Client: How does an antibody grip a site where acidic loops lie beside basic side chains and partly hydrophobic strands? My target is a ribosomal protein L14e domain-containing protein from Brassicaceae.

Target: MGFKRYVEIGRVALVNYGEDHGKLVVIVDVVDQNRALVDAPDMERIQMNFKRLSLTDIVIDINRVPKKKALIEAMEKAGECCVM

Starting Fv: VH: QVQLKESGPGLVAPSQSLSITCTVSGFSITDRGVHWVRQPPGKGLEWLGVIYNNRPPVYNSALMSRVSISKDNSKSQVFLKMKSLQTDDTAMYYCARLLNEIREGGDSGDYWGQGTSVTVSS VL: QAVVTQESALTTSPGETVTLTCRSSTGAVADAFDVNWVQEKPDHLFTGLIGGTTNRAPGVPARFSGSLIGDKAALTITGAQTEDEAIYFCALEDEDVYVFGGGTKLTVL

Structure prediction before any mutation:
């Protein structure tokens, strides 16, 4: 439907620039007013400027800064609604 | 260990074309972008462009009519071509891996080639 | 296209703190750019120091730090050493496009 405009833990976003262009990532933390900590199964966890991200409507259920395995499991549980 | 090495012609006549090859080891050019940067004698750095995997290269807009970047993933090589060279294209030419982000797992370094000197002289 | 301006030269002494700045002609650096800092030593030896504006690259001494000060990016060397004598470039990145500053020659006497 429409996009959710809020940055929050578990928000799925599309990367528009750089090495990870075209990947869907999950916001796992907010580093500062300009940067999020993002992660996905097929990349390293990195700090990324919010300007590189387009937020999706999808929020997955995770704790802040989860271990990689927990993130992957949560994405698999939710991923049937969004193609990764 | 990550290494990048440029190989170019050294001397080029004005109005001719330049071709430089960057040979990469220690990482996959399908995983990381490769940048081209030049440094004219006694001057600063000028970014020429970057090539990522499966995307068109991004170029310095001031030079994009003359600059072309391509790669061969199987040979781990990245190519710079410039046409219509003038004497002010004389510079050291570098290929580099430039990373903007700190990545968990330690793959976060900038790596520069040693550079190759190109002189454009009539 | 943005013009990126750095001090042309700065002089410091061993043990002192020095701050290099990086300014964009198009506006405040914080609003538009990610900032990289690169050190050039003799014989074209380039070392990336800072990426993502504030993040020290692995293996870079802790005396180097990146920050934002007002509308500018800054590289601070806390307790400069003679081996820090070098040329320092900032590079501003936006939407995959990089623009380098003119470089600051740091002399440590």
């Amino acid at each position: 439907m429409g996009f959710k405009r809020y940055v929050e833990i578990g928000r799925v976003a599309l990367v528009n620039y750089g090495e990870d262009h075209g990947k869907l990532v999950v916001i796992v933390d907010v580093v500062d007013q300009n940067r999020a900590l993002v992660d996905a199964p097929d990349m390293e966890r990195i700090q990324m400027n919010f300007k590189r991200l387009s937020l999706t409507d999808i929020v997955i259920d995770i704790n802040r800064v989860p271990k990689k395995k927990a993130l992957i499991e949560a994405m698999e549980k939710a991923g049937e609604c969004c193609v990764m | 260990q990550v290494q990048l090495k440029e190989s170019g012609p050294g001397l080029v006549a004005p109005s001719q074309s330049l071709s430089i090859t960057c040979t990469v080891s220690g990482f996959s050019i399908t995983d990381r972008g490769v940048h081209w940067v030049r440094q004219p004698p006694g001057k600063g750095l000028e970014w020429l462009g970057v090539i990522y995997n499966n995307r068109p290269p991004v170029y310095n807009s001031a030079l994009m009519s003359r600059v072309s970047i391509s790669k061969d993933n199987s040979k781990s090589q990245v190519f710079l071509k410039m046409k219509s060279l003038q004497t002010d294209d004389t510079a050291m030419y570098y290929c580099a891996r430039l990373l903007n982000e700190i990545r968990e797992g330690g793959d976060s370094g900038d790596y520069w080639g040693q550079g190759t000197s190109v002189t454009v002289s009539s | 296209q943005a013009v990126v301006t750095q001090e042309s030269a700065l002089t410091t002494s061993p043990g002192e703190t020095v701050t290099l700045t990086c300014r964009s002609s198009t506006g405040a650096v914080a609003d538009a750019f990610d900032v990289n800092w690169v050190q050039e030593k003799p014989d074209h030896l380039f070392t990336g120091l800072i990426g993502g504006t504030t993040n020290r690259a692995p293996g870079v001494p802790a005396r180097f730090s990146g920050s934002l000060i007002g509308d500018k990016a800054a590289l601070t060397i806390t307790g400069a050493q003679t081996e820090d004598e070098a040329i320092y470039f900032c590079a501003l990145e936006d939407e995959d496009v990089y623009v380098f500053g003119g470089g600051t020659k740091l002399t440590v006497l």

Consultant: It must accommodate opposite charges close together. Every structure and outcome here is computed, not measured. Numbering is sequential along each chain; binder residues carry VH or VL, and all others are the target's.

Client: True or false: tyrosine in place of VL Phe33 would cost some binding.

Consultant: False; predicted binding is about the same. Either ring, in CDR-L1, only grazes Asn49 and Lys51. The starting design remains the running best.

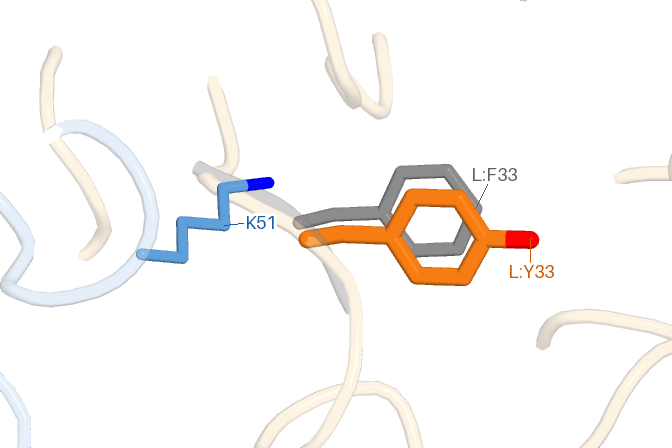
Tyrosine (orange) in place of VL Phe33 (gray), with target Lys51 (blue). Here and below, any dashes link polar atoms that lie close in one sampled model; the discussion ignores those that don't recur across predictions.

Client: Assume glutamate in place of VL Asp96. Is binding predicted to drop?

Consultant: No, it's predicted to rise, making this the running best. The CDR-L3 residue keeps its Tyr17 contact and its hydrogen bond to the Gly18 backbone, and now also rests against Gly18. Longer reach may help, although some bonds to Arg35 are lost elsewhere.

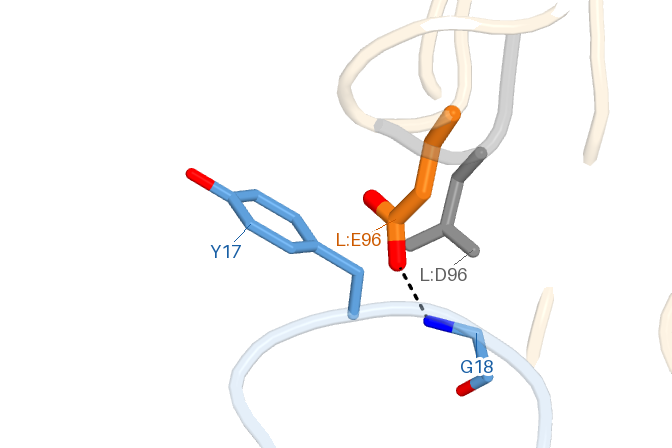
Glutamate in place of VL Asp96, with target Tyr17 and Gly18.

Client: Tell me if this round compromises binding: asparagine in place of VH Pro56, glycine in place of VL Ala32 and asparagine in place of VL Asp94.

Consultant: It doesn't; predicted binding strengthens, and all three carry forward. Locally, a hydrogen bond and a salt bridge to Lys51 disappear, while VH 56 stays off the target. Elsewhere, VH Glu101 reaches Met48 and VL Asp34 regains its Arg35 salt bridge, so the benefit may be indirect.

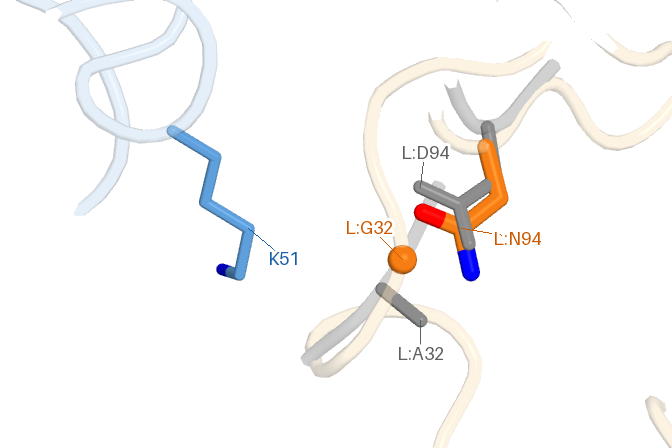
Glycine and asparagine in place of VL Ala32 and VL Asp94, with target Lys51.

Client: Briefly: threonine in place of VH Tyr52, glutamine in place of VH Glu104, tryptophan in place of VL Glu95, and binding?

Consultant: Severely impaired, in the prediction. The original residues lie against Gly18 and Glu19, Arg45, and Tyr17, respectively. The variant has no reliable placement, so contacts cannot assign blame.

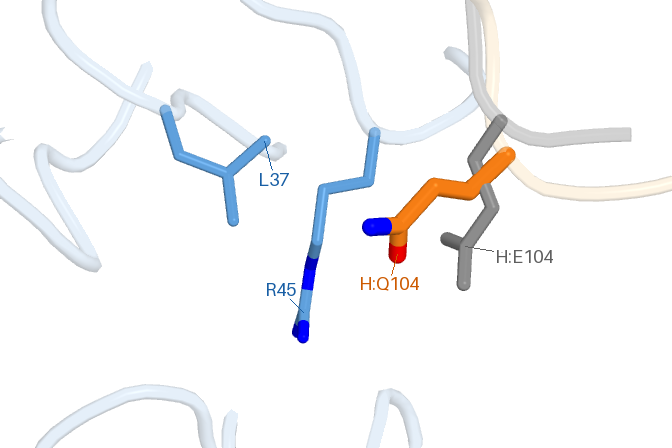
Glutamine in place of VH Glu104, with target Leu37 and Arg45.

Client: True or false: tyrosine in place of VH Asn100, tyrosine in place of VL Phe33 and lysine in place of VL Glu95 would cost binding.

Consultant: True, predicted binding falls. In CDR-H3, VH 100 trades its Arg35 hydrogen bond for one to Arg52, while VL 95 still meets Tyr17. VL Phe33 by now nestles against Tyr17, Lys51 and Arg52, whereas tyrosine only brushes Lys51, which may contribute.

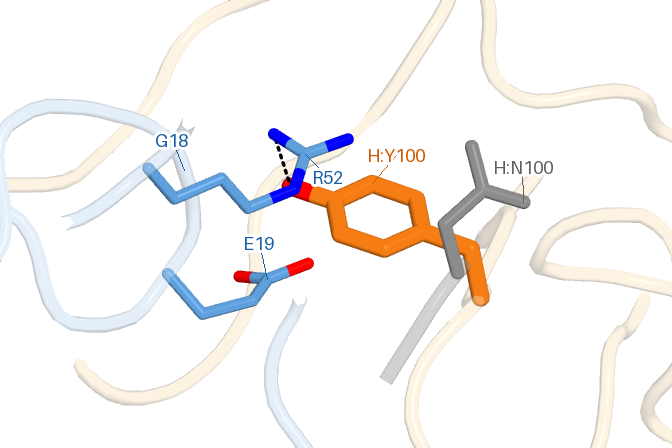
Tyrosine in place of VH Asn100, with target Gly18, Glu19 and Arg52.

Client: Assume lysine in place of VH Arg32, glutamate in place of VH Leu98 and glutamate in place of VL Asp34. Does binding drop?

Consultant: Yes, it's predicted to drop sharply. VH 32 loses its salt bridge to Glu44, and VL 34 keeps Arg52 but loses Arg35. VH Glu98 also brings negative charge near Glu19, plausibly repelling it.

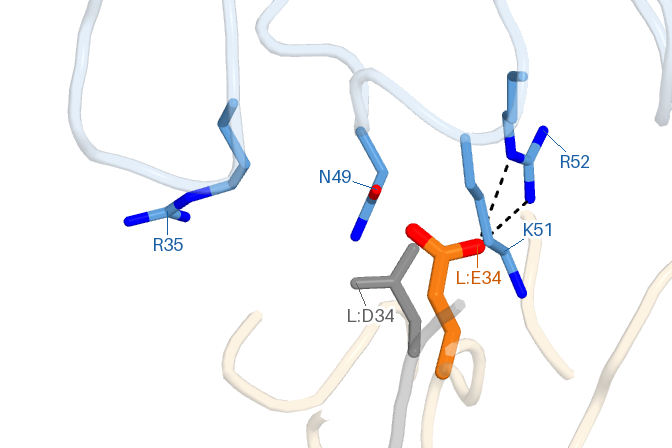
Glutamate in place of VL Asp34, with target Arg35, Asn49, Lys51 and Arg52.

Client: Tell me if asparagine in place of VH Gly33 compromises binding.

Consultant: Yes, modelled binding weakens. This CDR-H1 position keeps its backbone hydrogen bond to Glu19 and adds side-chain contact there, while VH Glu101 leaves Met48. The local gains don't explain the loss.

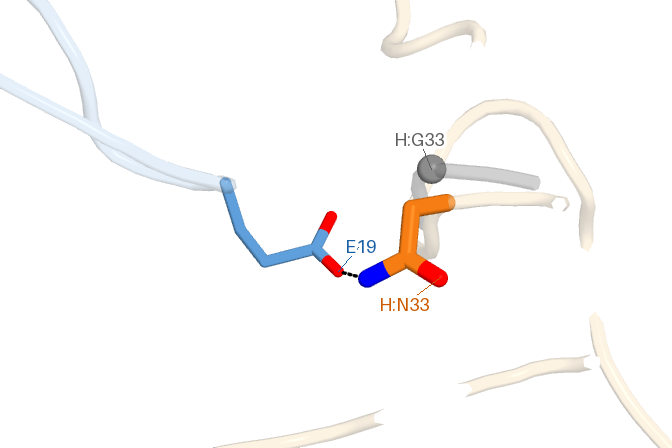
Asparagine in place of VH Gly33, with target Glu19.

Client: Briefly: isoleucine in place of VH Tyr52, proline in place of VH Glu104, leucine in place of VL Phe33?

Consultant: They greatly impair predicted binding. Isoleucine preserves the Gly18 and Glu19 contacts. Proline, which has no amide hydrogen, loses the backbone pairing with Arg45, and leucine retains only Lys51 among the ring's partners. Either loss could matter.

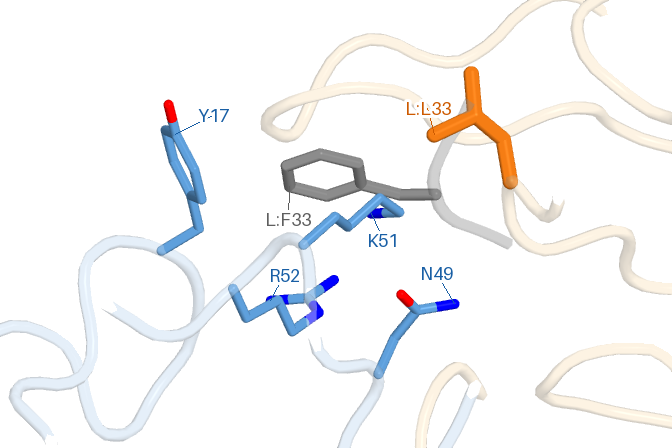
Leucine in place of VL Phe33, with target Tyr17, Asn49, Lys51 and Arg52.

Client: True or false: lysine in place of VH Glu101, arginine in place of VH Ile102 and asparagine in place of VL Asp31 would cost binding.

Consultant: True, the predicted loss is large. VH 102 keeps its backbone pairing with Gln47, and VL 31 gains a backbone hydrogen bond to Lys51. The likeliest culprit is VH 101, where a salt bridge to Arg52 becomes a meeting of positive charges.

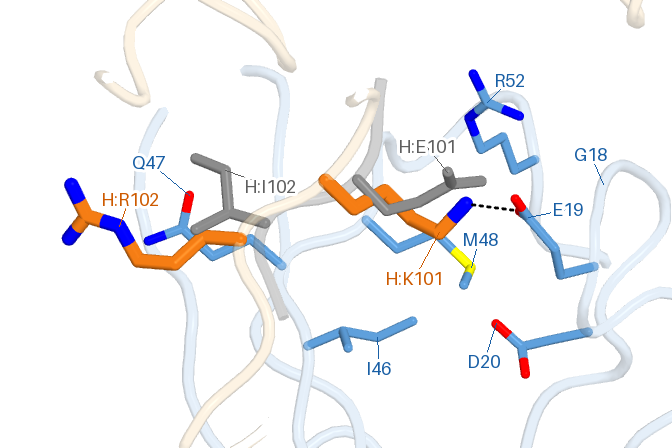
Lysine and arginine in place of VH Glu101 and VH Ile102, with target Ile46, Gln47, Met48 and Arg52.

Client: Assume valine in place of VH Ile102, valine in place of VL Ala30 and tyrosine in place of VL Asp34. Does binding drop?

Consultant: No, it's predicted to stay about level, and the running best stands. VH 102 still pairs with Gln47, while VL 30 releases Lys51. Tyrosine gives up the Arg35 and Arg52 salt bridges but leans on Asn49 and Arg52 and hydrogen-bonds to the Asn49 backbone, perhaps compensating.

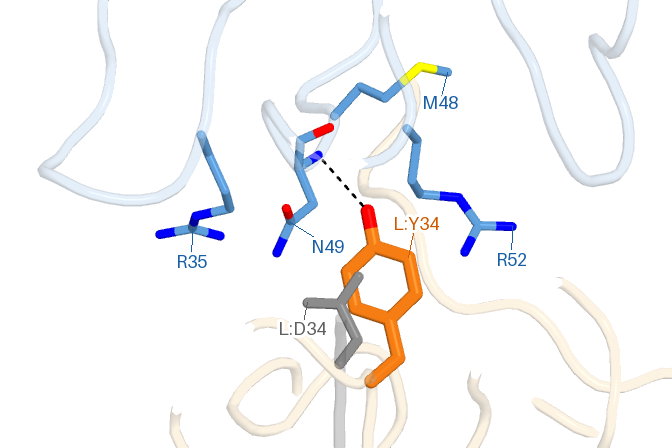
Tyrosine in place of VL Asp34, with target Arg35, Met48, Asn49 and Arg52.

Client: Tell me if serine in place of VH Arg55 compromises binding.

Consultant: Yes, computed binding declines. This CDR-H2 arginine lies against His21; serine, probably too short, makes no lasting contact.

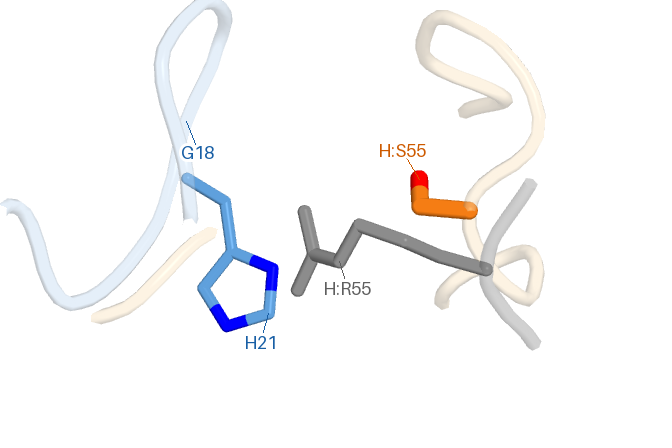
Serine in place of VH Arg55, with target Gly18 and His21.

Client: Briefly: lysine in place of VH Arg32, histidine in place of VH Arg55, proline in place of VL Asp34?

Consultant: Predicted binding suffers badly. Histidine keeps His21, but lysine loses Glu44, and proline abandons Arg35 and Arg52. Unlike tyrosine there, proline offers little in return, which may be part of the cost.

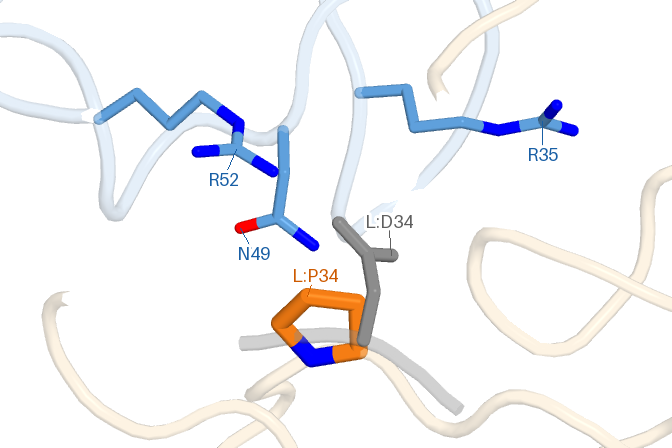
Proline in place of VL Asp34, with target Arg35, Asn49 and Arg52.

Client: True or false: serine in place of VH Asp31, aspartate in place of VH Leu99 and serine in place of VH Gly105 would cost binding.

Consultant: False; predicted binding improves, and all three join the running best. VH Ser105 hydrogen-bonds to Glu44 where glycine has no steady partner. Near Glu19, VH 31 sheds a negative charge while VH 99 adds one. New salt bridges link VH Glu101 to Arg35 and VH Arg103 to Glu19, though others lapse. No single mutation can take the credit.

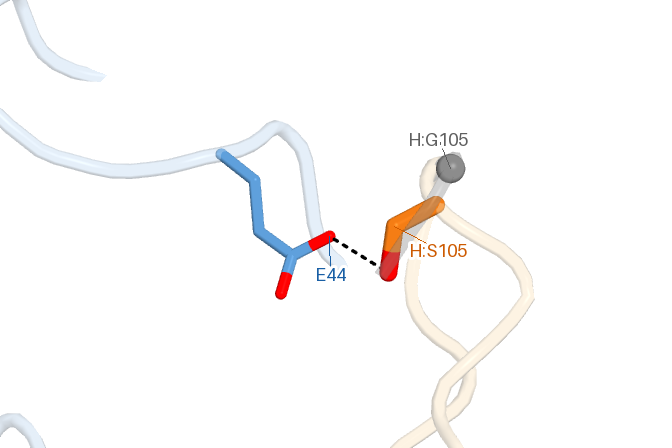
Serine in place of VH Gly105, with target Glu44.

Client: Assume isoleucine in place of VL Gly52. Does binding drop?

Consultant: Yes, it's predicted to drop steeply. Either residue, in CDR-L2, only skims Arg35, but VH Asn100 and VH Glu101 lose their bonds to that arginine. The added bulk may disturb its fit with CDR-H3.

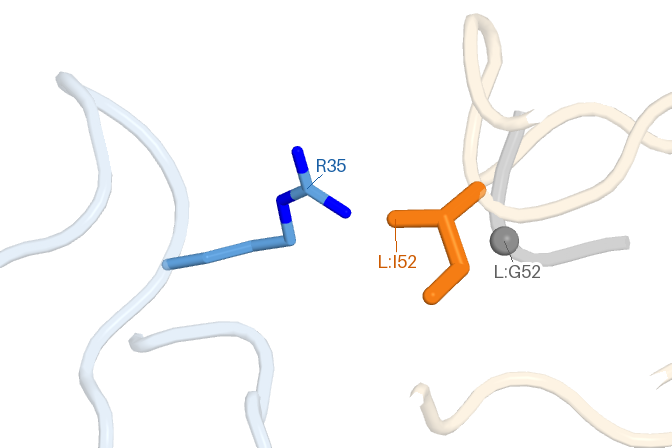
Isoleucine in place of VL Gly52, with target Arg35.

Client: Tell me if these compromise binding: lysine in place of VH Arg32, aspartate in place of VL Phe33 and arginine in place of VL Glu96.

Consultant: Yes, heavily, by prediction. Lysine still touches Glu19, but aspartate forfeits the ring's packing, and arginine loses the hydrogen bond to Gly18. Lost aromatic contact is a plausible contributor.

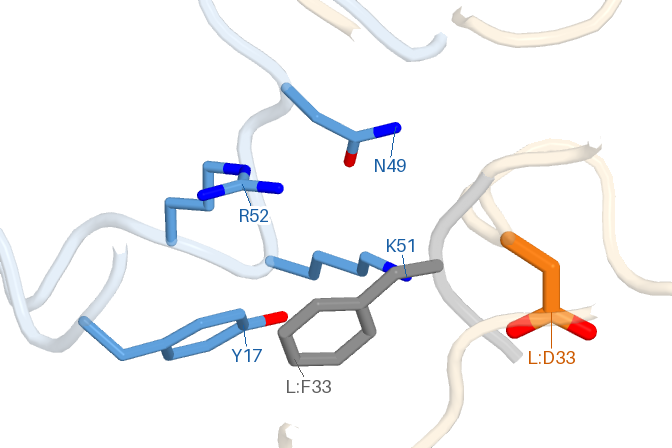
Aspartate in place of VL Phe33, with target Tyr17, Asn49, Lys51 and Arg52.

Client: Which design is best overall?

Consultant: The one combining rounds two, three and thirteen. It has a confidently modelled interface and is predicted to bind far better than the start.

Final Fv: VH: QVQLKESGPGLVAPSQSLSITCTVSGFSITSRGVHWVRQPPGKGLEWLGVIYNNRNPVYNSALMSRVSISKDNSKSQVFLKMKSLQTDDTAMYYCARLDNEIRESGDSGDYWGQGTSVTVSS VL: QAVVTQESALTTSPGETVTLTCRSSTGAVADGFDVNWVQEKPDHLFTGLIGGTTNRAPGVPARFSGSLIGDKAALTITGAQTEDEAIYFCALENEEVYVFGGGTKLTVL

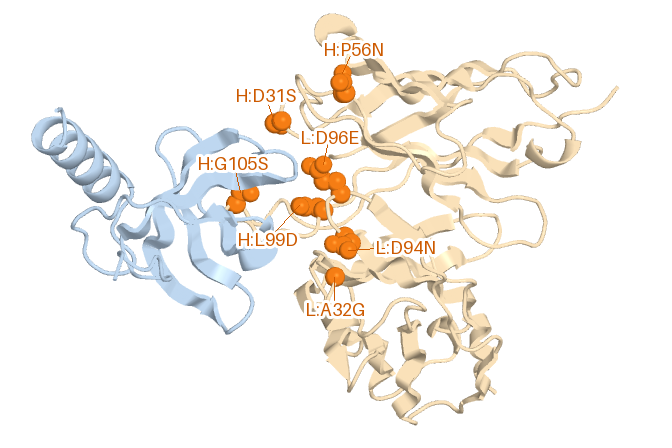
The final complex, with the target pale blue, the binder pale orange and side chains changed from the start as orange spheres.

Client: So what does this target want?

Consultant: The predictions favor a CDR-H3 that pairs backbones with Gln47 and Arg45 through VH 102 and VH 104, and that matches local charge: VH Glu101 for Arg35 and Arg52, VH Arg103 for Glu19 and Glu44. Along the stretch from Tyr17 to His21, they favor the reach of VL Glu96 and VH Arg55, with VH Arg32 and VH Tyr52 retained. Near Arg52 they favor phenylalanine at VL 33 and aspartate at VL 34, where tyrosine also appears tolerated.

They argue against enlarging VH Gly33 or VL Gly52, or shortening VH Arg55 to serine. Less certainly, because those mutations come in groups, they disfavor positive charge at VH 101 and proline at VH 104 or VL 34.